Mutating an antibody Fv against a Rhizobium acetyltransferase family protein

The target is an acetyltransferase family protein from Rhizobium rhizogenes, or possibly one domain of it.

Target sequence: MPLKQREMIAAQLFVPSEEEIVWIAETLSPVREIGLVTISPHHDGDWREISYQFHPDFWGRGFAIEALAAIIEFAFIHLSDQVLVAETQSANLASRRLLQRLGMSELRRLSRFGSDQIIYSIRR

Starting Fv: VH: EVTLKESGPALVKPTQTLTLTCTFSGFSFSYGILAVGWIRQPPGKALEWLANIFLNGNKYYNPSLKNRLTISKDTSKNQVVLTMTNMDPVDTATYYCARLGETGYAVWGQGTMVTVSS VL: DIQMTQSPSSLSASVGDRVTITCLASEDVEEDLAWYQQKPGKAPKLLIYAADNLQSGVPSRFSGSGSGTDYTLTISSLQPEDFATYYCQQSPNNLPTFGGGTKVEIK

Computed backbone of the complex, before any changes:
């Protein structure tokens, strides 16, 4: 299997709402918590949203993409999701690059109090 | 270690279809490779991007060549295939496959020279 | 699609010189701009990503800067091994384009 020494260990910590699933992203050697990935209902739509926060020390090293790609694939294979969305501010260039590198496409743009947002989507 | 290797014909006649295969070594197409792209370079000229295919199957093509290009993947064989129709002598180039990661194209194949002539 | 104009097309410089290469995009590329180095007979090597981030393993004499449509690669003190051709590449819409290249020759 690919990247065994650097594969993310994802664990569901709890489900704080009926359809919210949380993973902690960790490195394998040594084991360190590096971020959080969540699948939950999207505010405006029928499809679930993937959201993420990663520790700044691990940005630009491929960890976020590896974790997100694995969780997206898991959702498509083992959960019922056919489409996942992600929402980020249009000014957040780093997040937009990350979503584009995952193969997500811009679905639409909108405004939410004080900031422009972009919704990206990825289909099974 | 992840490596990529291009394979295909070295010589193609004008109007024929070129088929190039990118084969991965070191791991599967899953978590370690998010997208694979093809880039070509005519002798003494600039790099030109051709196409990308993502793990989820999304495909992107150079707009000026999209009518001639088809990209596909076979994850069971760790392969990505590029097909380019109606070859012309101006398409003579070294063709590279490369892995697109978070930072860009950080892993490249050695390239394969394709000559188009009668 | 986005056009990339790279200048100069070639330059000659001495070891120790500061070298600057520019890349102009036809529209805002939102700092999704990479720089590659290519030596004869070899595949390109990624140097800079996201306009100003140094790729792992690349010497610190290389740096990138810029925003909007104007981007610059700088080599602060040219070394003999820096003789190569340099390319910029944008990709904010998953439709990458490369600049025309800059050949750096050592006097």
């Amino acid at each position: 299997m690919p990247l065994k020494q650097r594969e993310m260990i994802a664990a569901q910590l709890f489900v704080p709402s009926e359809e919210e699933i949380v993973w902690i992203a960790e490195t394998l050697s040594p084991v360190r918590e590096i971020g959080l990935v969540t699948i939950s209902p999207h505010h405006d739509g029928d499809w679930r949203e993937i959201s993420y926060q990663f520790h700044p020390d691990f940005w630009g090293r491929g960890f976020a993409i590896e974790a997100l790609a694995a969780i997206i694939e898991f959702a498509f294979i083992h959960l019922s999701d056919q489409v996942l969305v992600a929402e980020t501010q249009s000014a957040n260039l780093a997040s937009r690059r990350l979503l584009q590198r995952l193969g997500m496409s811009e679905l639409r743009r909108l405004s939410r109090f004080g900031s422009d947002q972009i919704i990206y989507s990825i289909r099974r | 270690e992840v490596t990529l290797k291009e394979s295909g014909p070295a010589l193609v006649k004008p109007t024929q279809t070129l088929t190039l295969t990118c084969t991965f070594s070191g791991f599967s197409f899953s978590y370690g490779i998010l997208a694979v792209g093809w880039i070509r370079q005519p002798p003494g000229k600039a790099l030109e991007w051709l196409a990308n295919i993502f793990l989820n199957g999304n495909k992107y093509y150079n707009p000026s060549l999209k009518n001639r290009l088809t990209i596909s993947k076979d994850t069971s064989k760790n392969q990505v295939v590029l097909t380019m129709t109606n070859m012309d002598p101006v398409d003579t180039a070294t063709y590279y496959c490369a892995r697109l990661g978070e930072t860009g194209y950080a892993v490249w194949g050695q390239g394969t020279m394709v000559t188009v002539s009668s | 699609d986005i056009q990339m104009t790279q200048s100069p097309s070639s330059l000659s410089a001495s070891v120790g010189d500061r070298v600057t290469i520019t890349c102009l995009a036809s529209e805002d590329v939102e700092e999704d701009l990479a720089w590659y180095q290519q030596k004869p007979g070899k595949a390109p090597k990624l140097l800079i990503y996201a306009a100003d981030n140094l790729q792992s393993g690349v010497p610190s004499r290389f740096s990138g800067s810029g925003s909007g449509t104007d981007y610059t690669l700088t080599i602060s003190s040219l070394q003999p091994e820096d003789f190569a051709t340099y390319y910029c590449q944008q990709s904010p819409n998953n439709l990458p384009t490369f600049g025309g290249g800059t050949k750096v020759e050592i006097k």

The site consists mainly of two helical stretches, F63 to F76 and L93 to L102, and the adjoining loops at G60 to G62 and G103. Target residues have no prefix, while H: and L: mark the binder's heavy and light chains, each numbered sequentially. All structures and outcomes here are computed, and none has been checked by experiment. The parent is the best design so far.

1. Q: H:S30 in CDR-H1 grazes E73. What does S to A at position H:30 do? A: The variant ties with the parent in silico and is set aside. H:A30 only brushes E66, suggesting that the hydroxyl contributes little.

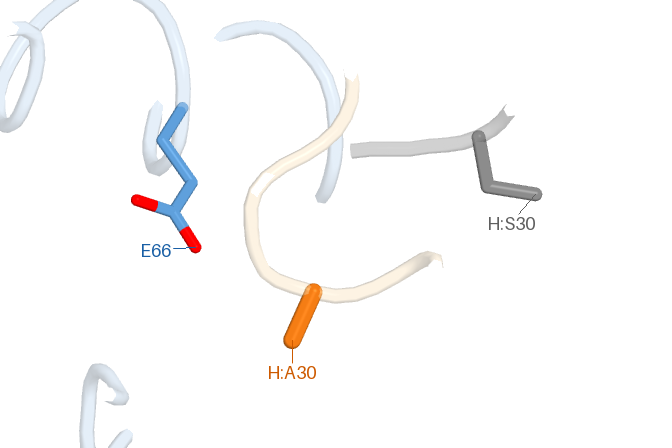
S to A at position H:30 is shown near E66, with the old side chain gray, the new one orange and the target blue. Only one of the repeated predictions is pictured each time, with dashes for its possible hydrogen bonds; the text follows the consensus of the predictions, so the two can differ.

2. Q: H-bonding links L:S91 in CDR-L3 to R101. How does S to L at position L:91 fare? A: It is superior by the score and becomes the parent. L:L91 packs against R101 and the L:N93 backbone gains a hydrogen bond to Q100, though L:E30 leaves L93. Leucine probably suits the nonpolar stem of the arginine.

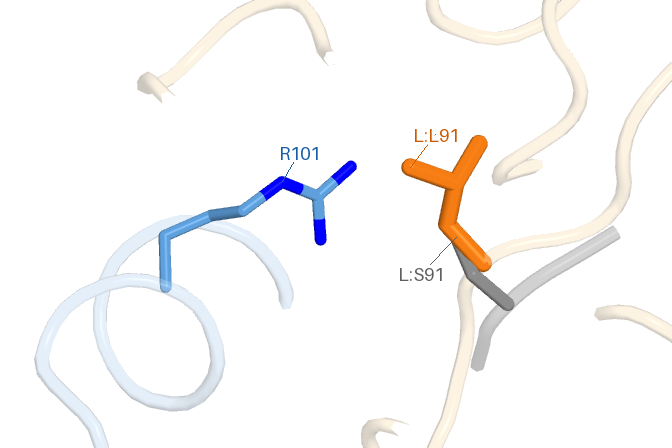
S to L at position L:91 is shown with R101.

3. Q: H:Y31 rests on A70, H:L34 lies against I65 and A69, and H:G104 in CDR-H3 skims R101. What follows from Y to A at position H:31, L to W at H:34 and G to W at H:104? A: A large predicted loss follows, and the parent stays. No reliable pose emerges. Two tryptophans may crowd the interface, but no single mutation can be blamed.

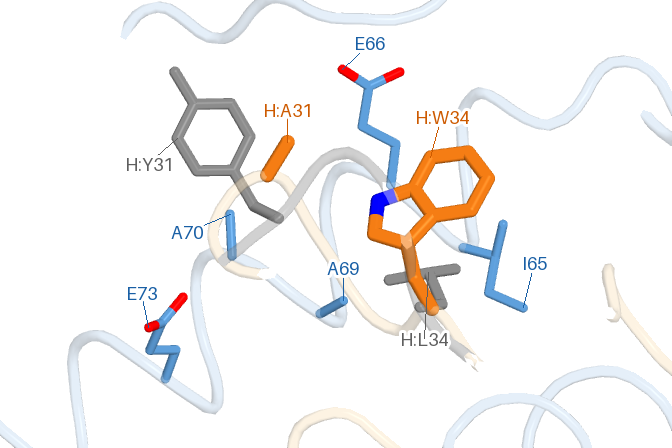
L to W at position H:34 and Y to A at H:31 appear with I65, A69 and A70.

4. Q: R101 hydrogen-bonds to the backbone of H:G101 in CDR-H3 and contacts L:L91, while L:E30 in CDR-L1 forms a salt bridge with R96. What about G to I at position H:101, E to D at L:30 and L to S at L:91? A: The variant is far inferior by the score and is dropped. Its placement is uncertain. It undoes the favorable leucine, and the shorter acid may reach R96 poorly, so isoleucine's own effect is unknown.

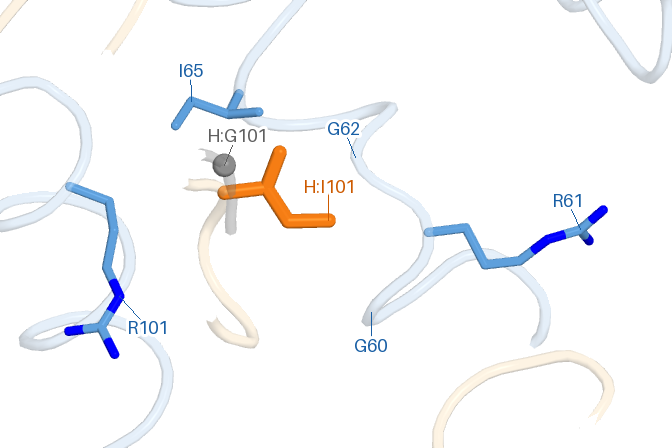
G to I at position H:101 is shown with G62, I65 and R101.

5. Q: H:G101 and L:L91 both meet R101, and L:P92 brushes Q100. How do G to E at position H:101, L to D at L:91 and P to V at L:92 perform? A: Together they underperform badly in silico and are discarded. Without a dependable pose the cause is unclear, though two more acids near L:D32 and H:E102 could be costly to bury.

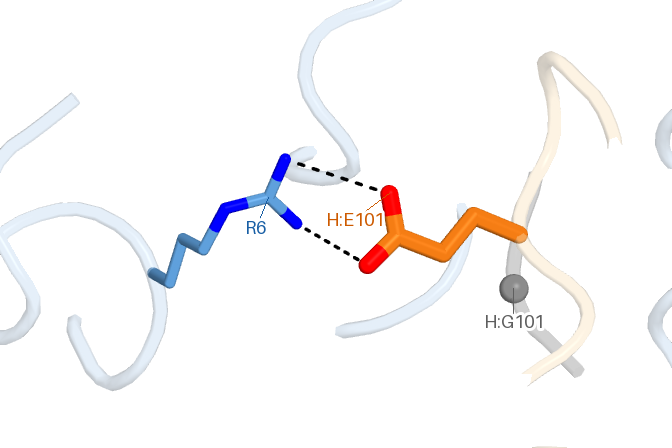
G to E at position H:101 is shown with R6.

6. Q: H:L55 in CDR-H2 grazes A69 and E73, while R101 touches H:G104 lightly and L:L91 closely. What comes of L to M at position H:55, G to D at H:104 and L to A at L:91? A: The result is a predicted loss, so the parent remains. H:D104 forms a salt bridge with R101, but H:M55 has no lasting contact, L:A91 hardly reaches R101, and the L:N93 bond to Q100 disappears. The added charge pair apparently cannot offset the lost contacts.

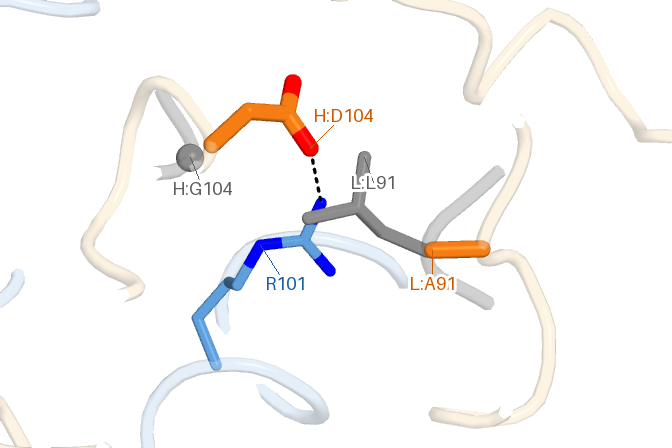
L to A at position L:91 and G to D at H:104 appear with R101.

7. Q: H:N58 in CDR-H2 hydrogen-bonds to the G103 backbone. What does N to F at position H:58 do? A: It is inferior by the score and is not kept. The ring only skims G103 and cannot supply that bond. This probably outweighs the new contacts of H:L55 with E73, H:N56 with R123 and H:E102 with R101.

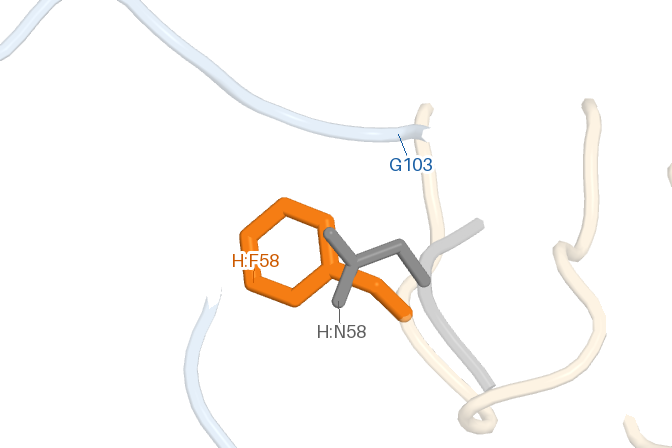
N to F at position H:58 is shown with G103.

8. Q: H:Y31 contacts A70 and H:L100 contacts R101, while H:E102 hydrogen-bonds to the G60 and G62 backbones and lies against I65 and L98. What about Y to W at position H:31, L to A at H:100 and E to N at H:102? A: The predicted loss is large, and the parent stands. The complex cannot be modelled with confidence. Shortening two CDR-H3 side chains may weaken contact with both R101 and the glycine-rich loop.

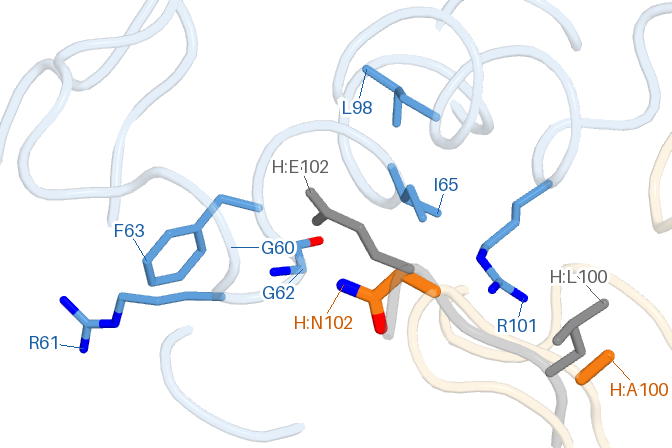
E to N at position H:102 and L to A at H:100 appear with G60, G62 and R101.

9. Q: H:N56 in CDR-H2 rests on I122, H:E102 bonds to G60 and G62, and L:L91 lies along R101. How do N to F at position H:56, E to D at H:102 and L to E at L:91 fare? A: They come out about level by the score and are not adopted. In a shifted pose, H:F56 packs against A69, I72, E73 and I122, and L:E91 forms salt bridges with R97 and R101. H:D102 trades its loop bonds for a backbone bond to R97, and H:N58 loses its bond to G103. Gains and losses plausibly cancel.

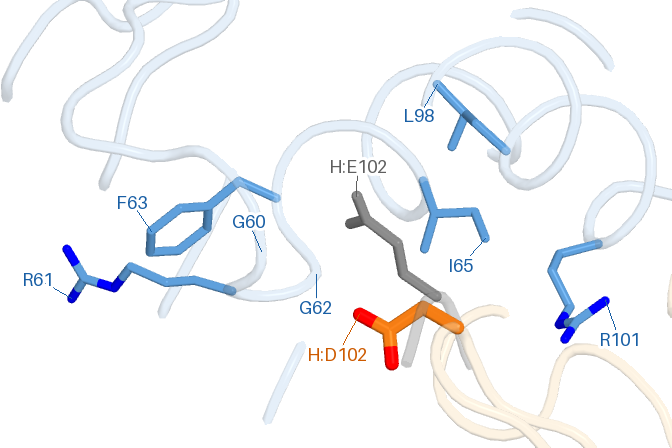
E to D at position H:102 is shown with G60, G62, I65 and L98.

10. Q: H:Y31 touches A70, H:L34 meets I65 and A69, and H:F54 in CDR-H2 covers R101 to G103. What follows from Y to L at position H:31, L to I at H:34 and F to L at H:54? A: Little changes in silico, and the parent is retained. All three positions lose most or all of their contact, and hydrogen bonds to G103 and Q100 go. Compensation may come from H:L55 settling against I65 and L102 and from an H:E102 backbone bond to R101.

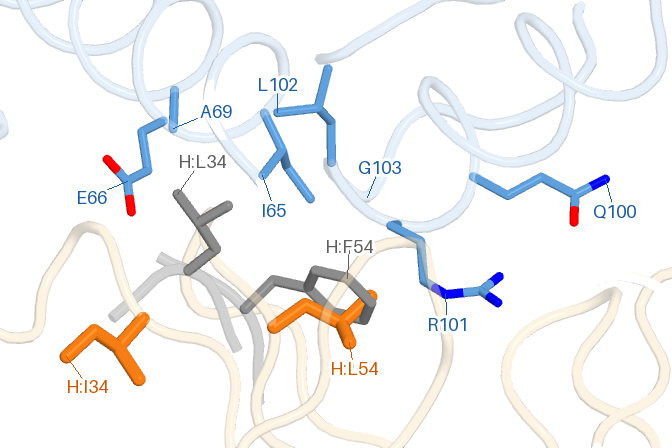
F to L at position H:54 and L to I at H:34 appear with I65, A69, R101 and G103.

11. Q: H:L34 contacts I65 and A69, framework residue L:Y49 rests on G60, and L:A50 in CDR-L2 sits against R97. What comes of L to Y at position H:34, Y to S at L:49 and A to Y at L:50? A: The variant underperforms by a wide margin in silico and is dropped. It has no trustworthy pose. Added bulk at two contacts or removal of the ring at G60 could be responsible.

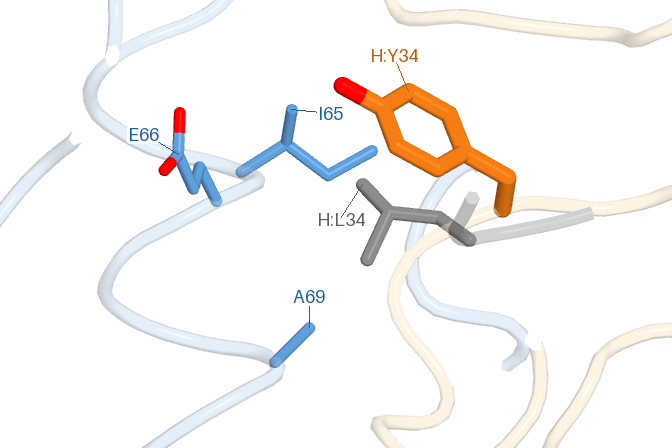
L to Y at position H:34 is shown with I65, E66 and A69.

12. Q: With L:Y49 lying against G60, what does Y to L at position L:49 do alone? A: It is far inferior by the score, leaving the parent in place. No reliable pose is found. A flat ring may fit the exposed backbone at glycine better than branched leucine does, or it may support the binder's neighboring loops.

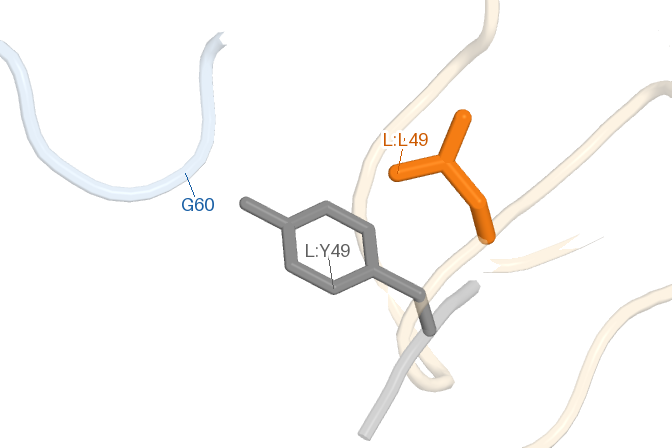
Y to L at position L:49 is shown with G60.

13. Q: H:G104 grazes R101, L:D32 in CDR-L1 forms a salt bridge with it, and both L:D32 and L:A50 touch R97. What about G to Y at position H:104, D to Y at L:32 and A to W at L:50? A: This brings a large predicted loss and is discarded. The binding mode is unresolved, but removing an acid and adding three aromatics probably leaves the two arginines poorly accommodated.

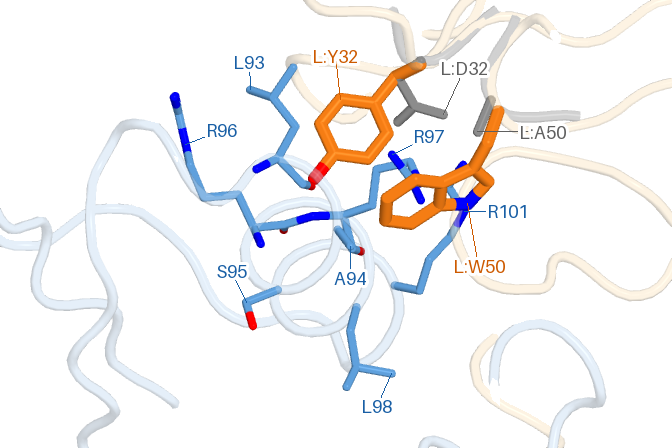
A to W at position L:50 and D to Y at L:32 appear with L93, R97 and R101.

14. Q: H:G32 in CDR-H1 has no stable contact, H:Y60 in CDR-H2 brushes G103, and the H:G101 backbone bonds to R101. How do G to E at position H:32, Y to K at H:60 and G to I at H:101 perform? A: The variant outperforms the parent in silico and replaces it. H:I101 keeps the backbone bond and packs against G62 and I65, while H:E32 and H:K60 make no lasting contact. The pose shifts, taking H:L34 off I65 and bringing H:I33 onto A69 and H:L55 onto A69 and I72. Better nonpolar coverage of this helix is the likely benefit. Isoleucine also appears in variant 4, so its value may depend on the accompanying mutations.

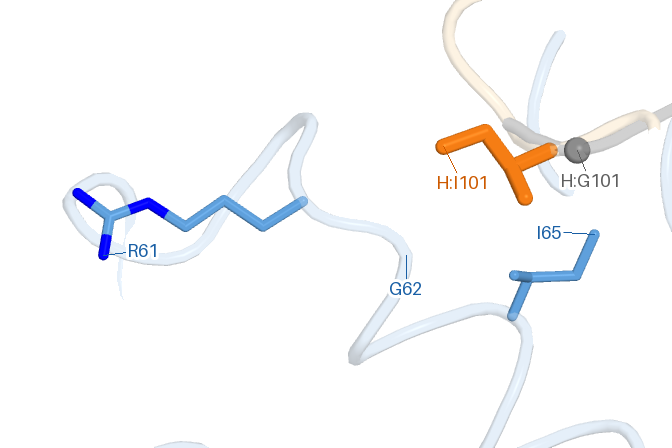
G to I at position H:101 is shown with R61, G62 and I65.

15. Q: In this parent, H:F29 and H:Y31 in CDR-H1 lack stable contacts, and L:P92 skims Q100. What follows from F to K at position H:29, Y to V at H:31 and P to K at L:92? A: A predicted gain follows, and all three are carried forward. None of the new residues touches the target consistently. H:E102 gains packing against L98 and L:N93 loses its bond to Q100, but these contacts do not clearly explain the result.

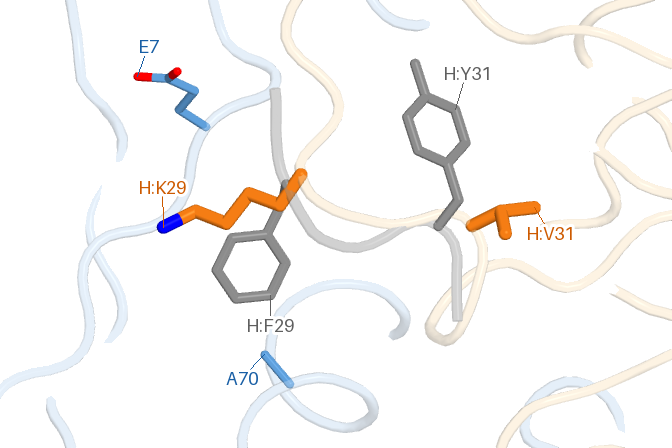
F to K at position H:29 and Y to V at H:31 appear with E7 and A70.

Variant 15 is the best overall, combining the mutations of variants 2, 14 and 15. It is far superior to the start by the score, and its interface is predicted with confidence.

Final Fv: VH: EVTLKESGPALVKPTQTLTLTCTFSGFSKSVEILAVGWIRQPPGKALEWLANIFLNGNKKYNPSLKNRLTISKDTSKNQVVLTMTNMDPVDTATYYCARLIETGYAVWGQGTMVTVSS VL: DIQMTQSPSSLSASVGDRVTITCLASEDVEEDLAWYQQKPGKAPKLLIYAADNLQSGVPSRFSGSGSGTDYTLTISSLQPEDFATYYCQQLKNNLPTFGGGTKVEIK

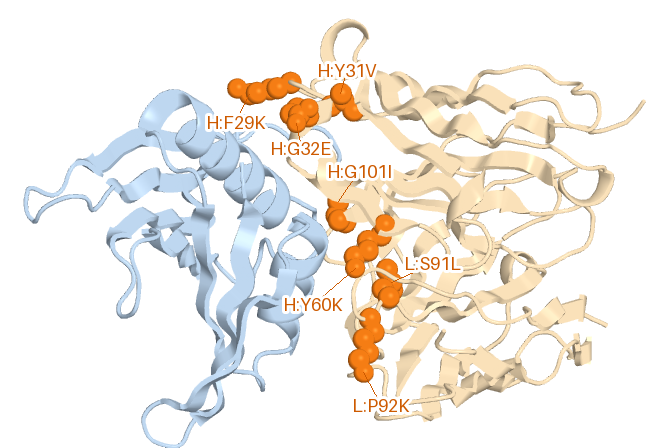
The final complex shows the target in pale blue and the binder in pale orange, with side chains that differ from the start as orange spheres.

The predictions favor a binder that surrounds R101, with nonpolar side chains at L:91, H:54 and H:100, an acid at L:32, and backbone hydrogen bonds from H:101 and H:102. Among these, only leucine at L:91 is supported by a single mutation, and glutamate there is tolerated in one combination. Along the same helix, L:E30 pairs with R96 and L:N94 bonds to the Q100 backbone.

On the other helix, they favor aliphatic residues at H:101, H:33 and H:55, covering I65, A69 and I72. The loops appear to prefer polar partners for their backbones: asparagine at H:58 for G103 and glutamate at H:102 for G62. Tyrosine at L:49 is worth keeping, although it is not among the final contacts.

The predictions disfavor phenylalanine at H:58 and leucine at L:49. More tentatively, since these mutations come in groups, they argue against large aromatics at H:34, H:104 and L:50, and against shortening the side chains that pack around R101.